# A nanobody against a DUF2007 domain

The target is a DUF2007 domain-containing protein from Flavobacteriales: MNTSEYSKIYEGNFVLITRIKSELESNGINPIIKDEGESQRLAGYGSLNQGFQEIYVNNEELDKALAIVEVVKAEMEADS

The starting nanobody, numbered sequentially along its chain: QVQLVESGGGLVQAGGSLRLSCTASGRTSGLRMMAWFRQAPGKEREFLATVIWRDGDAYYMDSVKGRFTISRDKGKNTVYLQMDSLKPEDTAVYYCTAAEGVFGEFDYWGQGTQVTVSS

Here is the predicted structure of the unmutated complex.
Amino acid sequence: MNTSEYSKIYEGNFVLITRIKSELESNGINPIIKDEGESQRLAGYGSLNQGFQEIYVNNEELDKALAIVEVVKAEMEADS
Amino acid sequence: QVQLVESGGGLVQAGGSLRLSCTASGRTSGLRMMAWFRQAPGKEREFLATVIWRDGDAYYMDSVKGRFTISRDKGKNTVYLQMDSLKPEDTAVYYCTAAEGVFGEFDYWGQGTQVTVSS
Repeated sequence: MNTSEYSKIYEGNFVLITRIKSELESNGINPIIKDEGESQRLAGYGSLNQGFQEIYVNNEELDKALAIVEVVKAEMEADS
Repeated sequence: QVQLVESGGGLVQAGGSLRLSCTASGRTSGLRMMAWFRQAPGKEREFLATVIWRDGDAYYMDSVKGRFTISRDKGKNTVYLQMDSLKPEDTAVYYCTAAEGVFGEFDYWGQGTQVTVSS
């Protein structure tokens, strides 16, 4: 991943990540998902950060992506 | 360091309209988006809508879509919330917020303006 052109906009559990990823894609944004727990497990660190994932987007799409994340977060909170 | 000041709140009858304004001052060149939240007595703060500062695109919660419109005027460093078809349930303190930087958190908050909708 080329981090000089991308920014992290969200991190959290699989359920939230899946919903945010879906909404970003519906709006034409193709995010990069990084699974810190999976990377650490493959490197032999055990279950550090189990289920923890991060979402990165291209800096050109950053503002739109951030607005979408806020709406999704608020919708998920309203449904509980 | 951004200062946000809301205005336009007040008392209105159900079915009526209000327009809230929020003017940003200080170091506003880094603002990415502005938003409105509200908090009714005894309830948690509720996100309502956000507008992207650079292009003016707006995003809304379903609960207010069709009744509220967020907009901004970059020349005046001001964001607006036009509230139509108001209901007693819209009674709350309304907060203007702004996000700066790459993490998308609303770092700046106004003092709030009271909106009271009577039947």

The site centers on a target helix running from L62 to E75, beside a strand spanning S7 to E11. Along the helix, nonpolar L62, L66, A67, I68, V71 and A74 lie among charged D63, K64, E70, K73 and E75. The nanobody meets it with all three CDR loops and framework residues F47 and M61. Every structure and binding effect described here is a computational prediction, with no experimental measurement behind it.

Mutations are made in the nanobody, each trial building on the running best, which is initially the starting design.

## The loops around D63, L66 and A67

Trial 1 changes R to V at position 32 and F to L at position 106, and predicted affinity decreases sharply. R32 in CDR1 had formed a salt bridge with target D63, while F106 in CDR3 lay against E70. The variant has no reliable pose. Valine cannot pair charges and leucine lacks the broad ring, so either could be responsible.

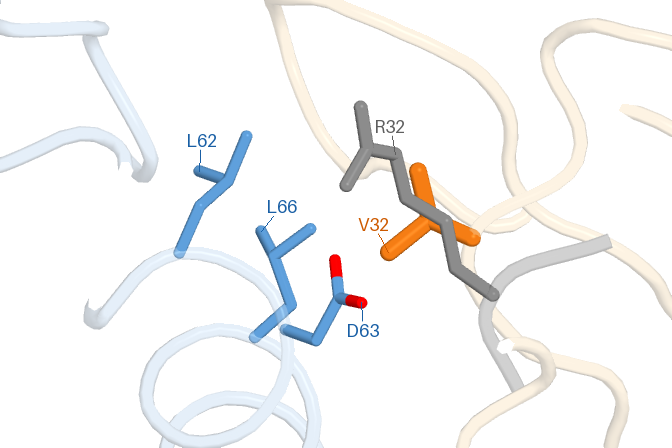
R to V at position 32 near target L62, D63 and L66, with the old side chain gray, the new one orange and target residues blue. In every panel, a dashed line is a polar contact in that particular model; only those that persist from model to model count as bonds in the text.

Trial 2 combines R to Y at position 32, G to D at 101 and F to K at 103, giving a poorer predicted binder. Its placement is uncertain. The D63 salt bridge is no longer possible, and charges enter CDR3 where G101 had grazed target L66 and F103 had brushed K8, I9 and L66.

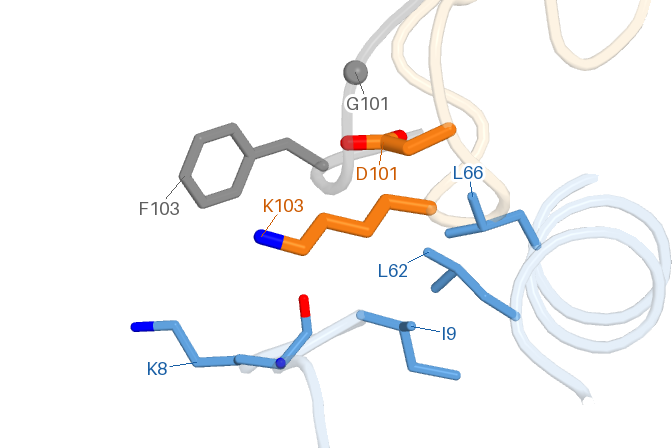
F to K at position 103 and G to D at 101, overlaid on the earlier pose near target K8, I9 and L66.

In trial 3, M to N at position 33 and I to H at 52 are predicted to impair binding severely. M33 had covered target L66 and A67, and I52 in CDR2 had rested against D63, K64 and A67. No dependable pose emerges, perhaps because polar groups give up water poorly against this nonpolar patch.

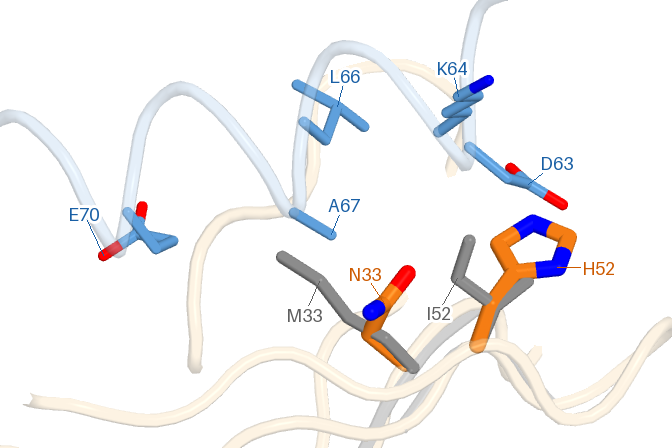
I to H at position 52 and M to N at 33, overlaid on the earlier pose near target D63, L66 and A67.

Trial 4 introduces R to H at position 32, T to N at 50 and G to R at 101. Predicted affinity decreases greatly, and the complex cannot be modelled with confidence. Mostly neutral histidine is a weak partner for target D63, asparagine removes threonine's methyl group near A67, and arginine adds bulk near L66. Their effects cannot be separated.

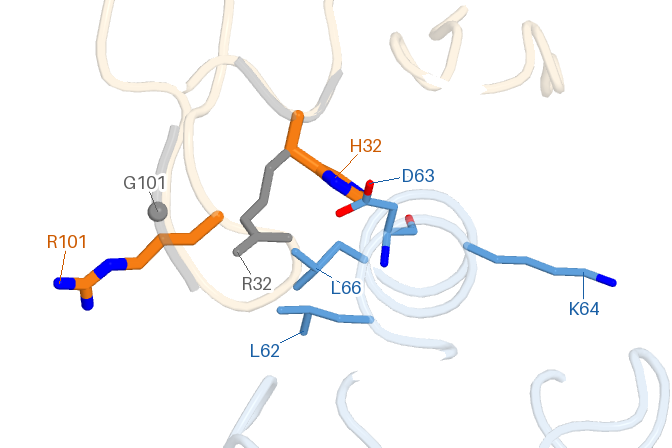
R to H at position 32 and G to R at 101, overlaid on the earlier pose near target D63 and L66.

With T to S at position 50, V to L at 102 and F to L at 106, trial 5 yields a much poorer predicted binder. The original residues met target A67, L62 and E70, respectively, and their replacements have no trustworthy placement. Even conservative mutations, taken together, may spoil a fit of shapes.

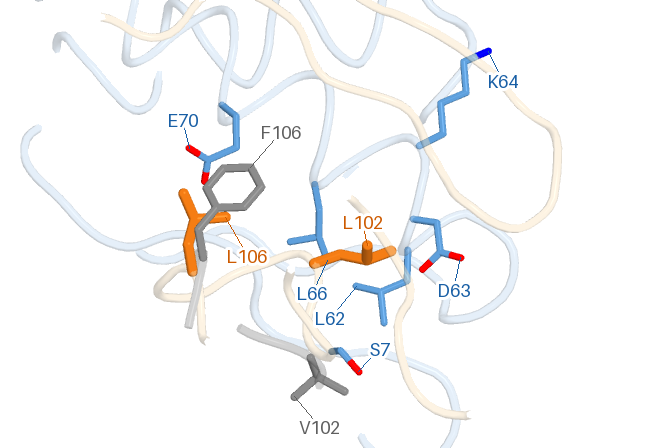
V to L at position 102 and F to L at 106, overlaid on the earlier pose near target L62 and E70.

## CDR2 and its neighbors along the helix

Trial 6 changes Y to H at position 59, G to E at 101 and F to Y at 103, which is predicted to impair binding greatly. Y59 had lain over target A67 and I68. The new pose is unresolved, but all three mutations add polarity near hydrophobic surface, a plausible cost.

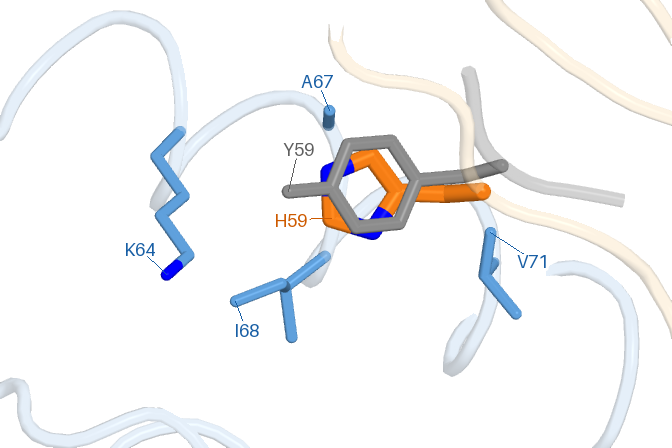
Y to H at position 59 beside target K64, A67, I68 and V71.

Trial 7 makes a single mutation, R to L at position 32, and predicted affinity decreases. Leucine still touches target D63 but cannot form the salt bridge, and binder I52 loses contact with A67. This suggests that arginine's charge contributes something that nonpolar contact does not replace.

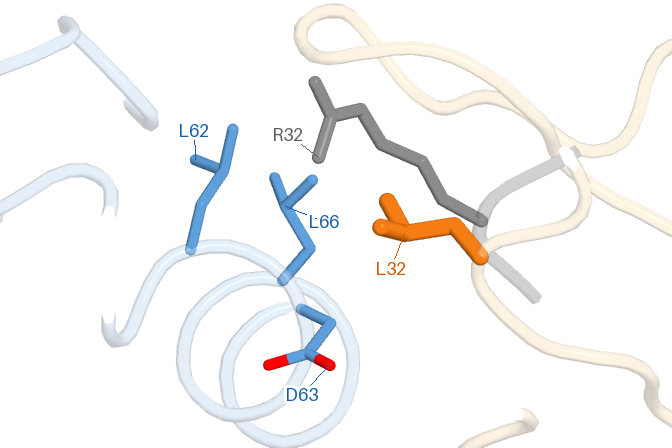
R to L at position 32 beside target L62, D63 and L66.

Trial 8 brings Y to K at position 59, G to Y at 104 and F to L at 106. The variant is a far poorer predicted binder, with no credible pose. It gives up the rings against target A67, I68 and E70, and adds one where G104 had only skimmed L66 and E70, possibly crowding the helix.

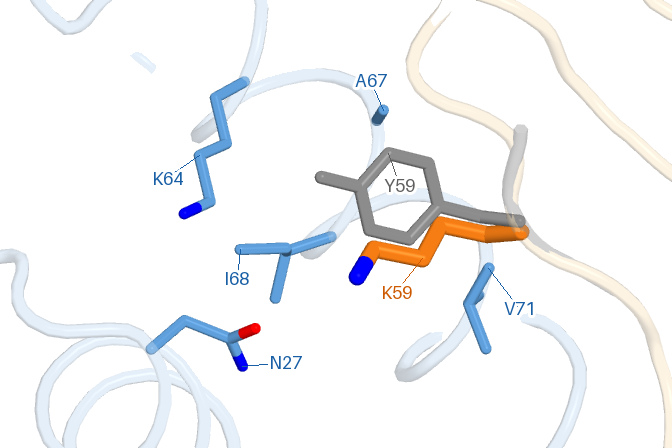
Y to K at position 59, overlaid on the earlier pose near target K64, A67 and I68.

In trial 9, I to E at position 52 is predicted to impair binding severely. Isoleucine had fitted against target D63, K64 and A67, whereas the variant cannot be placed reliably. Repulsion from D63 and burial of a carboxylate near A67 probably outweigh any attraction to K64.

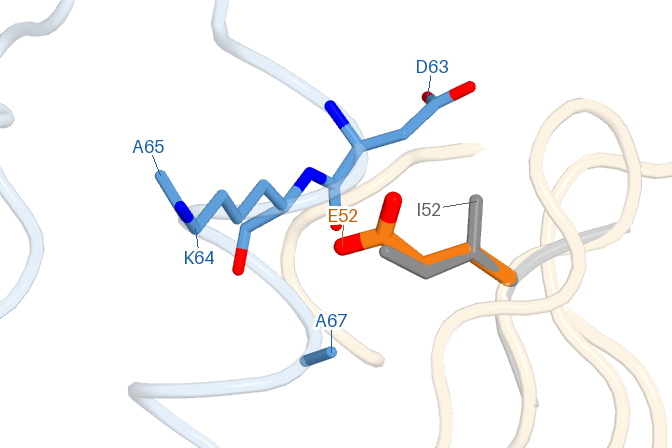
I to E at position 52, overlaid on the earlier pose near target D63, K64 and A67.

Trial 10 changes Y to F at position 59, leaving predicted affinity essentially unchanged. The ring keeps target A67 and I68 and also reaches K64, while binder R54 loses its salt bridge with D63. The hydroxyl appears dispensable, though Y59 stays in the running best.

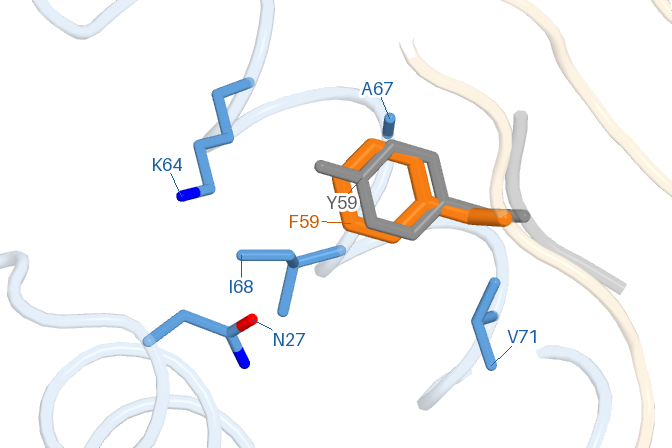
Y to F at position 59 beside target K64, A67 and I68.

Trial 11 pairs Y to N at position 59 with G to Y at 104, and predicted affinity decreases steeply. No convincing pose remains. Lost cover over target A67 and I68 could explain this, as could added bulk near L66 and E70.

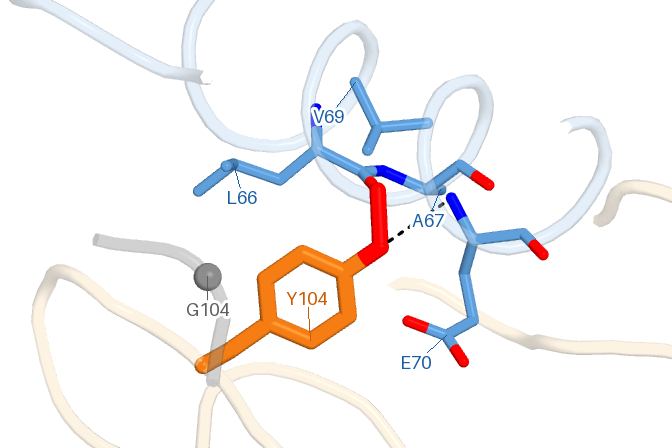
G to Y at position 104 beside target L66, A67 and E70.

## The helix center and the adjoining strand

Trial 12 changes M to I at position 33 and produces a better predicted binder. Isoleucine meets the same target residues, L66 and A67, and binder R54 loses its salt bridge with D63. These contacts do not explain the gain, though a stiffer, branched side chain may fit the patch better. This variant becomes the running best.

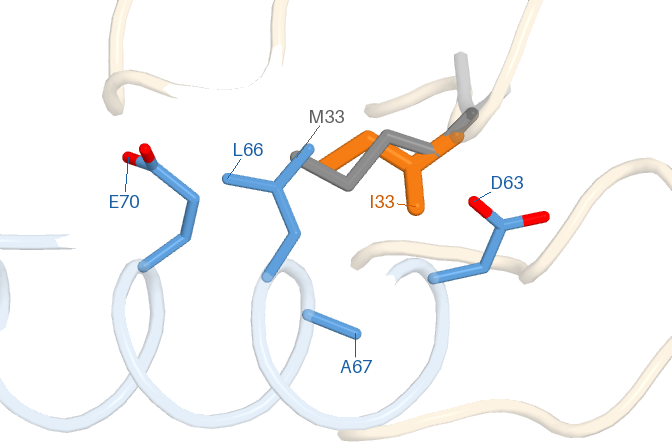
M to I at position 33 beside target L66, A67 and E70.

In trial 13, R to K at position 32, G to D at 101 and F to P at 103 are predicted to impair binding greatly. Lysine preserves the bridge to target D63, and D101 still only grazes L66. In the running best, F103 spans the target strand from K8 to E11, but proline reaches just I9 and L66. Binder V102 also loses L62. These losses may outweigh a restored R54 bridge to D63 and a new backbone hydrogen bond from G104 to E70.

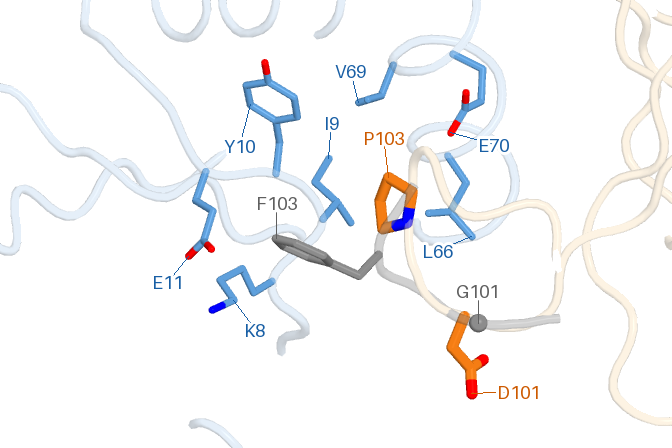
F to P at position 103 and G to D at 101 beside target K8 to E11 and L66.

Trial 14 combines R to Y at position 32, T to F at 50 and I to G at 52, giving a much poorer predicted binder of uncertain pose. It removes a charged partner for target D63, puts a large ring near A67 and deletes the side chain that met D63, K64 and A67. Any of these could contribute.

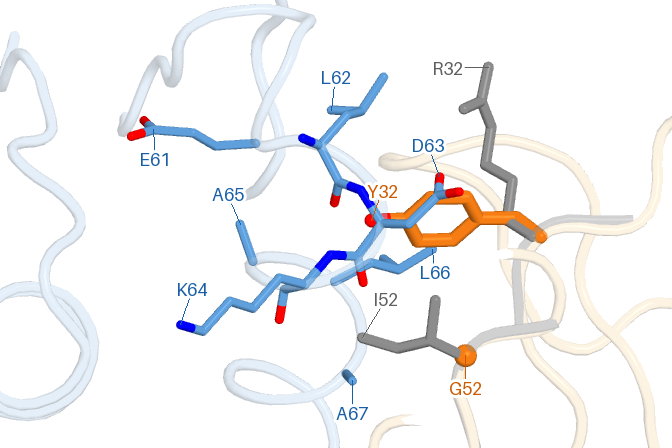
R to Y at position 32 and I to G at 52, overlaid on the earlier pose near target D63, K64 and A67.

Trial 15 changes I to V at position 52 and F to L at 103, and predicted affinity increases. Valine retains only target D63, and leucine trades the broad strand contact for slight contact with K8 and L66. Binder R32 loses L62, but Y59 gains K64 and D62 gains a backbone hydrogen bond to E75. A small resettling along the helix may explain the gain. Both mutations are carried forward.

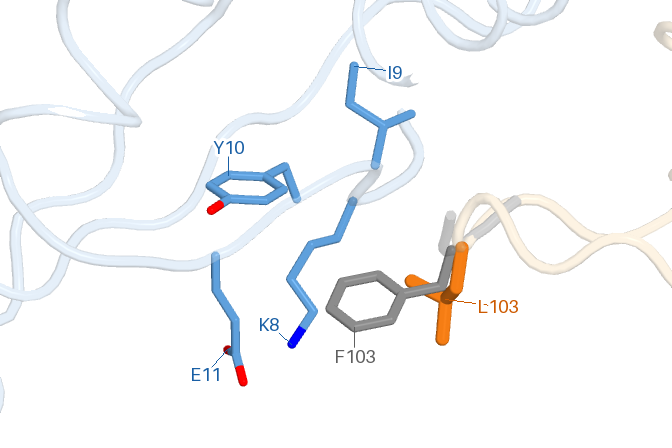
F to L at position 103 beside target K8, I9, Y10 and E11.

With I to M at position 33, V to I at 52 and D to E at 57, trial 16 yields a far poorer predicted binder. M33 adds target E70, I52 recovers K64 and A67, and binder R32 regains L62. Position 57 still only brushes K64, and binder D62 loses its hydrogen bond to E75. Wider contact is evidently no guarantee, and undoing trial 12 may account for part of the loss.

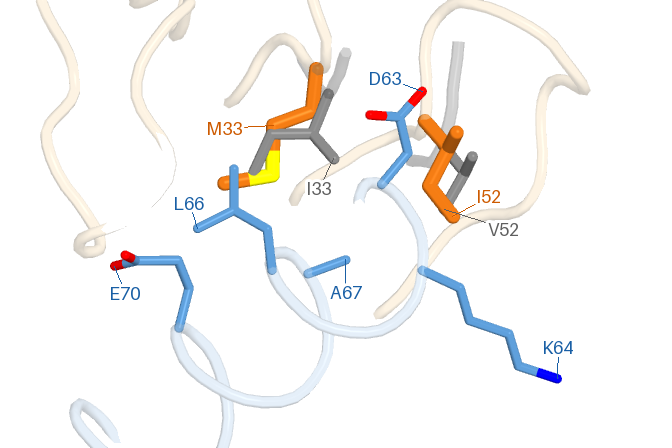
I to M at position 33 and V to I at 52 beside target D63, K64, L66, A67 and E70.

## CDR3 and CDR2 across the helix

Trial 17 introduces A to R at position 99, V to A at 102 and L to F at 103, together predicted to improve binding. A99 had no stable target contact, whereas arginine forms a salt bridge with E70, despite the like charge of nearby K73. A102 keeps L62, F103 again covers K8 to E11, and binder R32 regains L62. The bridge and the strand contact are both plausible contributors, though neither is isolated. All three mutations enter the running best.

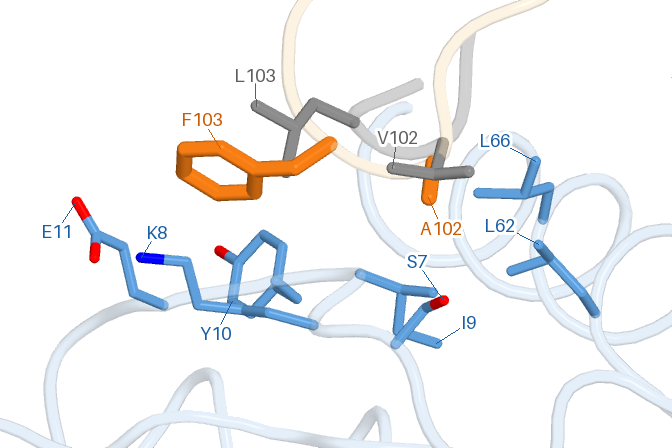
L to F at position 103 and V to A at 102 beside target K8 to E11 and L62.

Trial 18 changes V to I at position 52 and G to S at 101, and predicted affinity holds about steady. Isoleucine extends contact from target D63 to K64 and A67, while serine, like glycine, scarcely meets L66. Both seem tolerated here, and neither is kept.

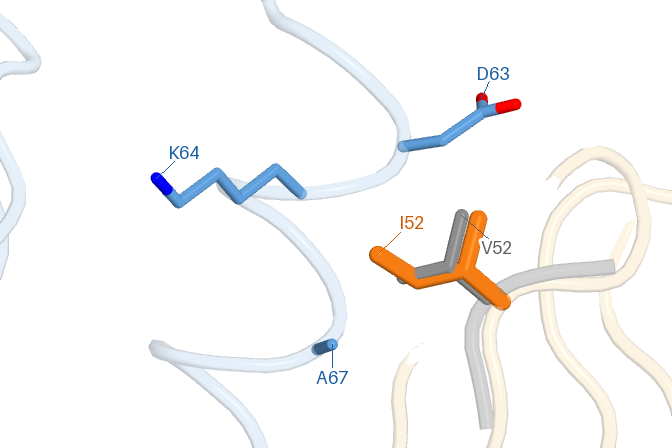
V to I at position 52 beside target D63, K64 and A67.

## The assembled interface

The best design overall comes from trial 17: QVQLVESGGGLVQAGGSLRLSCTASGRTSGLRIMAWFRQAPGKEREFLATVVWRDGDAYYMDSVKGRFTISRDKGKNTVYLQMDSLKPEDTAVYYCTAREGAFGEFDYWGQGTQVTVSS

It differs from the start by I33, V52, R99 and A102, and is a far better predicted binder with a confidently modelled interface.

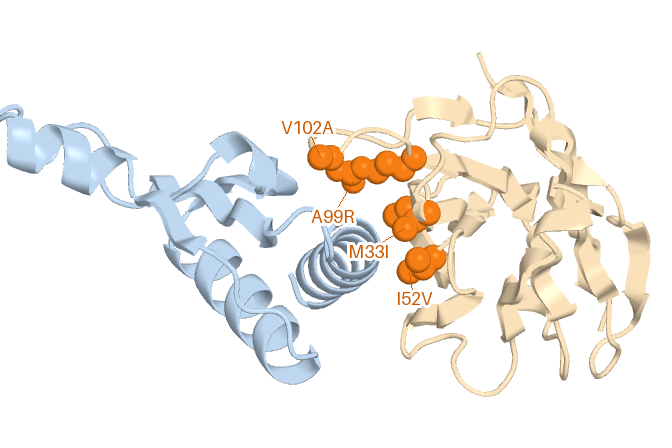
The final complex, with the target pale blue, the binder pale orange and side chains that differ from the start as orange spheres.

The predictions favor a nonpolar center flanked by positive charges. Binder position 33 suits isoleucine against target L66 and A67. Position 52 accepts valine or isoleucine, and position 59 accepts tyrosine or phenylalanine over A67 and I68. Arginine at 32 pairs with target D63, as does R54 in the final model, while arginine at 99 pairs with E70.

In CDR3, small A102 suffices against target L62, and F103 covers the strand, although leucine at 103 also appears in an improved design. Binder T50 meets A67, F106 meets E70, and F47 and M61 cover the far end of the helix, though none is tested alone.

The predictions most clearly disfavor an acid at position 52, and also count against trading the charge at 32 for leucine. Polar replacements at 33 and 59, leucine at 106, charges at 101 and bulk at 104 merit caution, but appear only in combination with other mutations.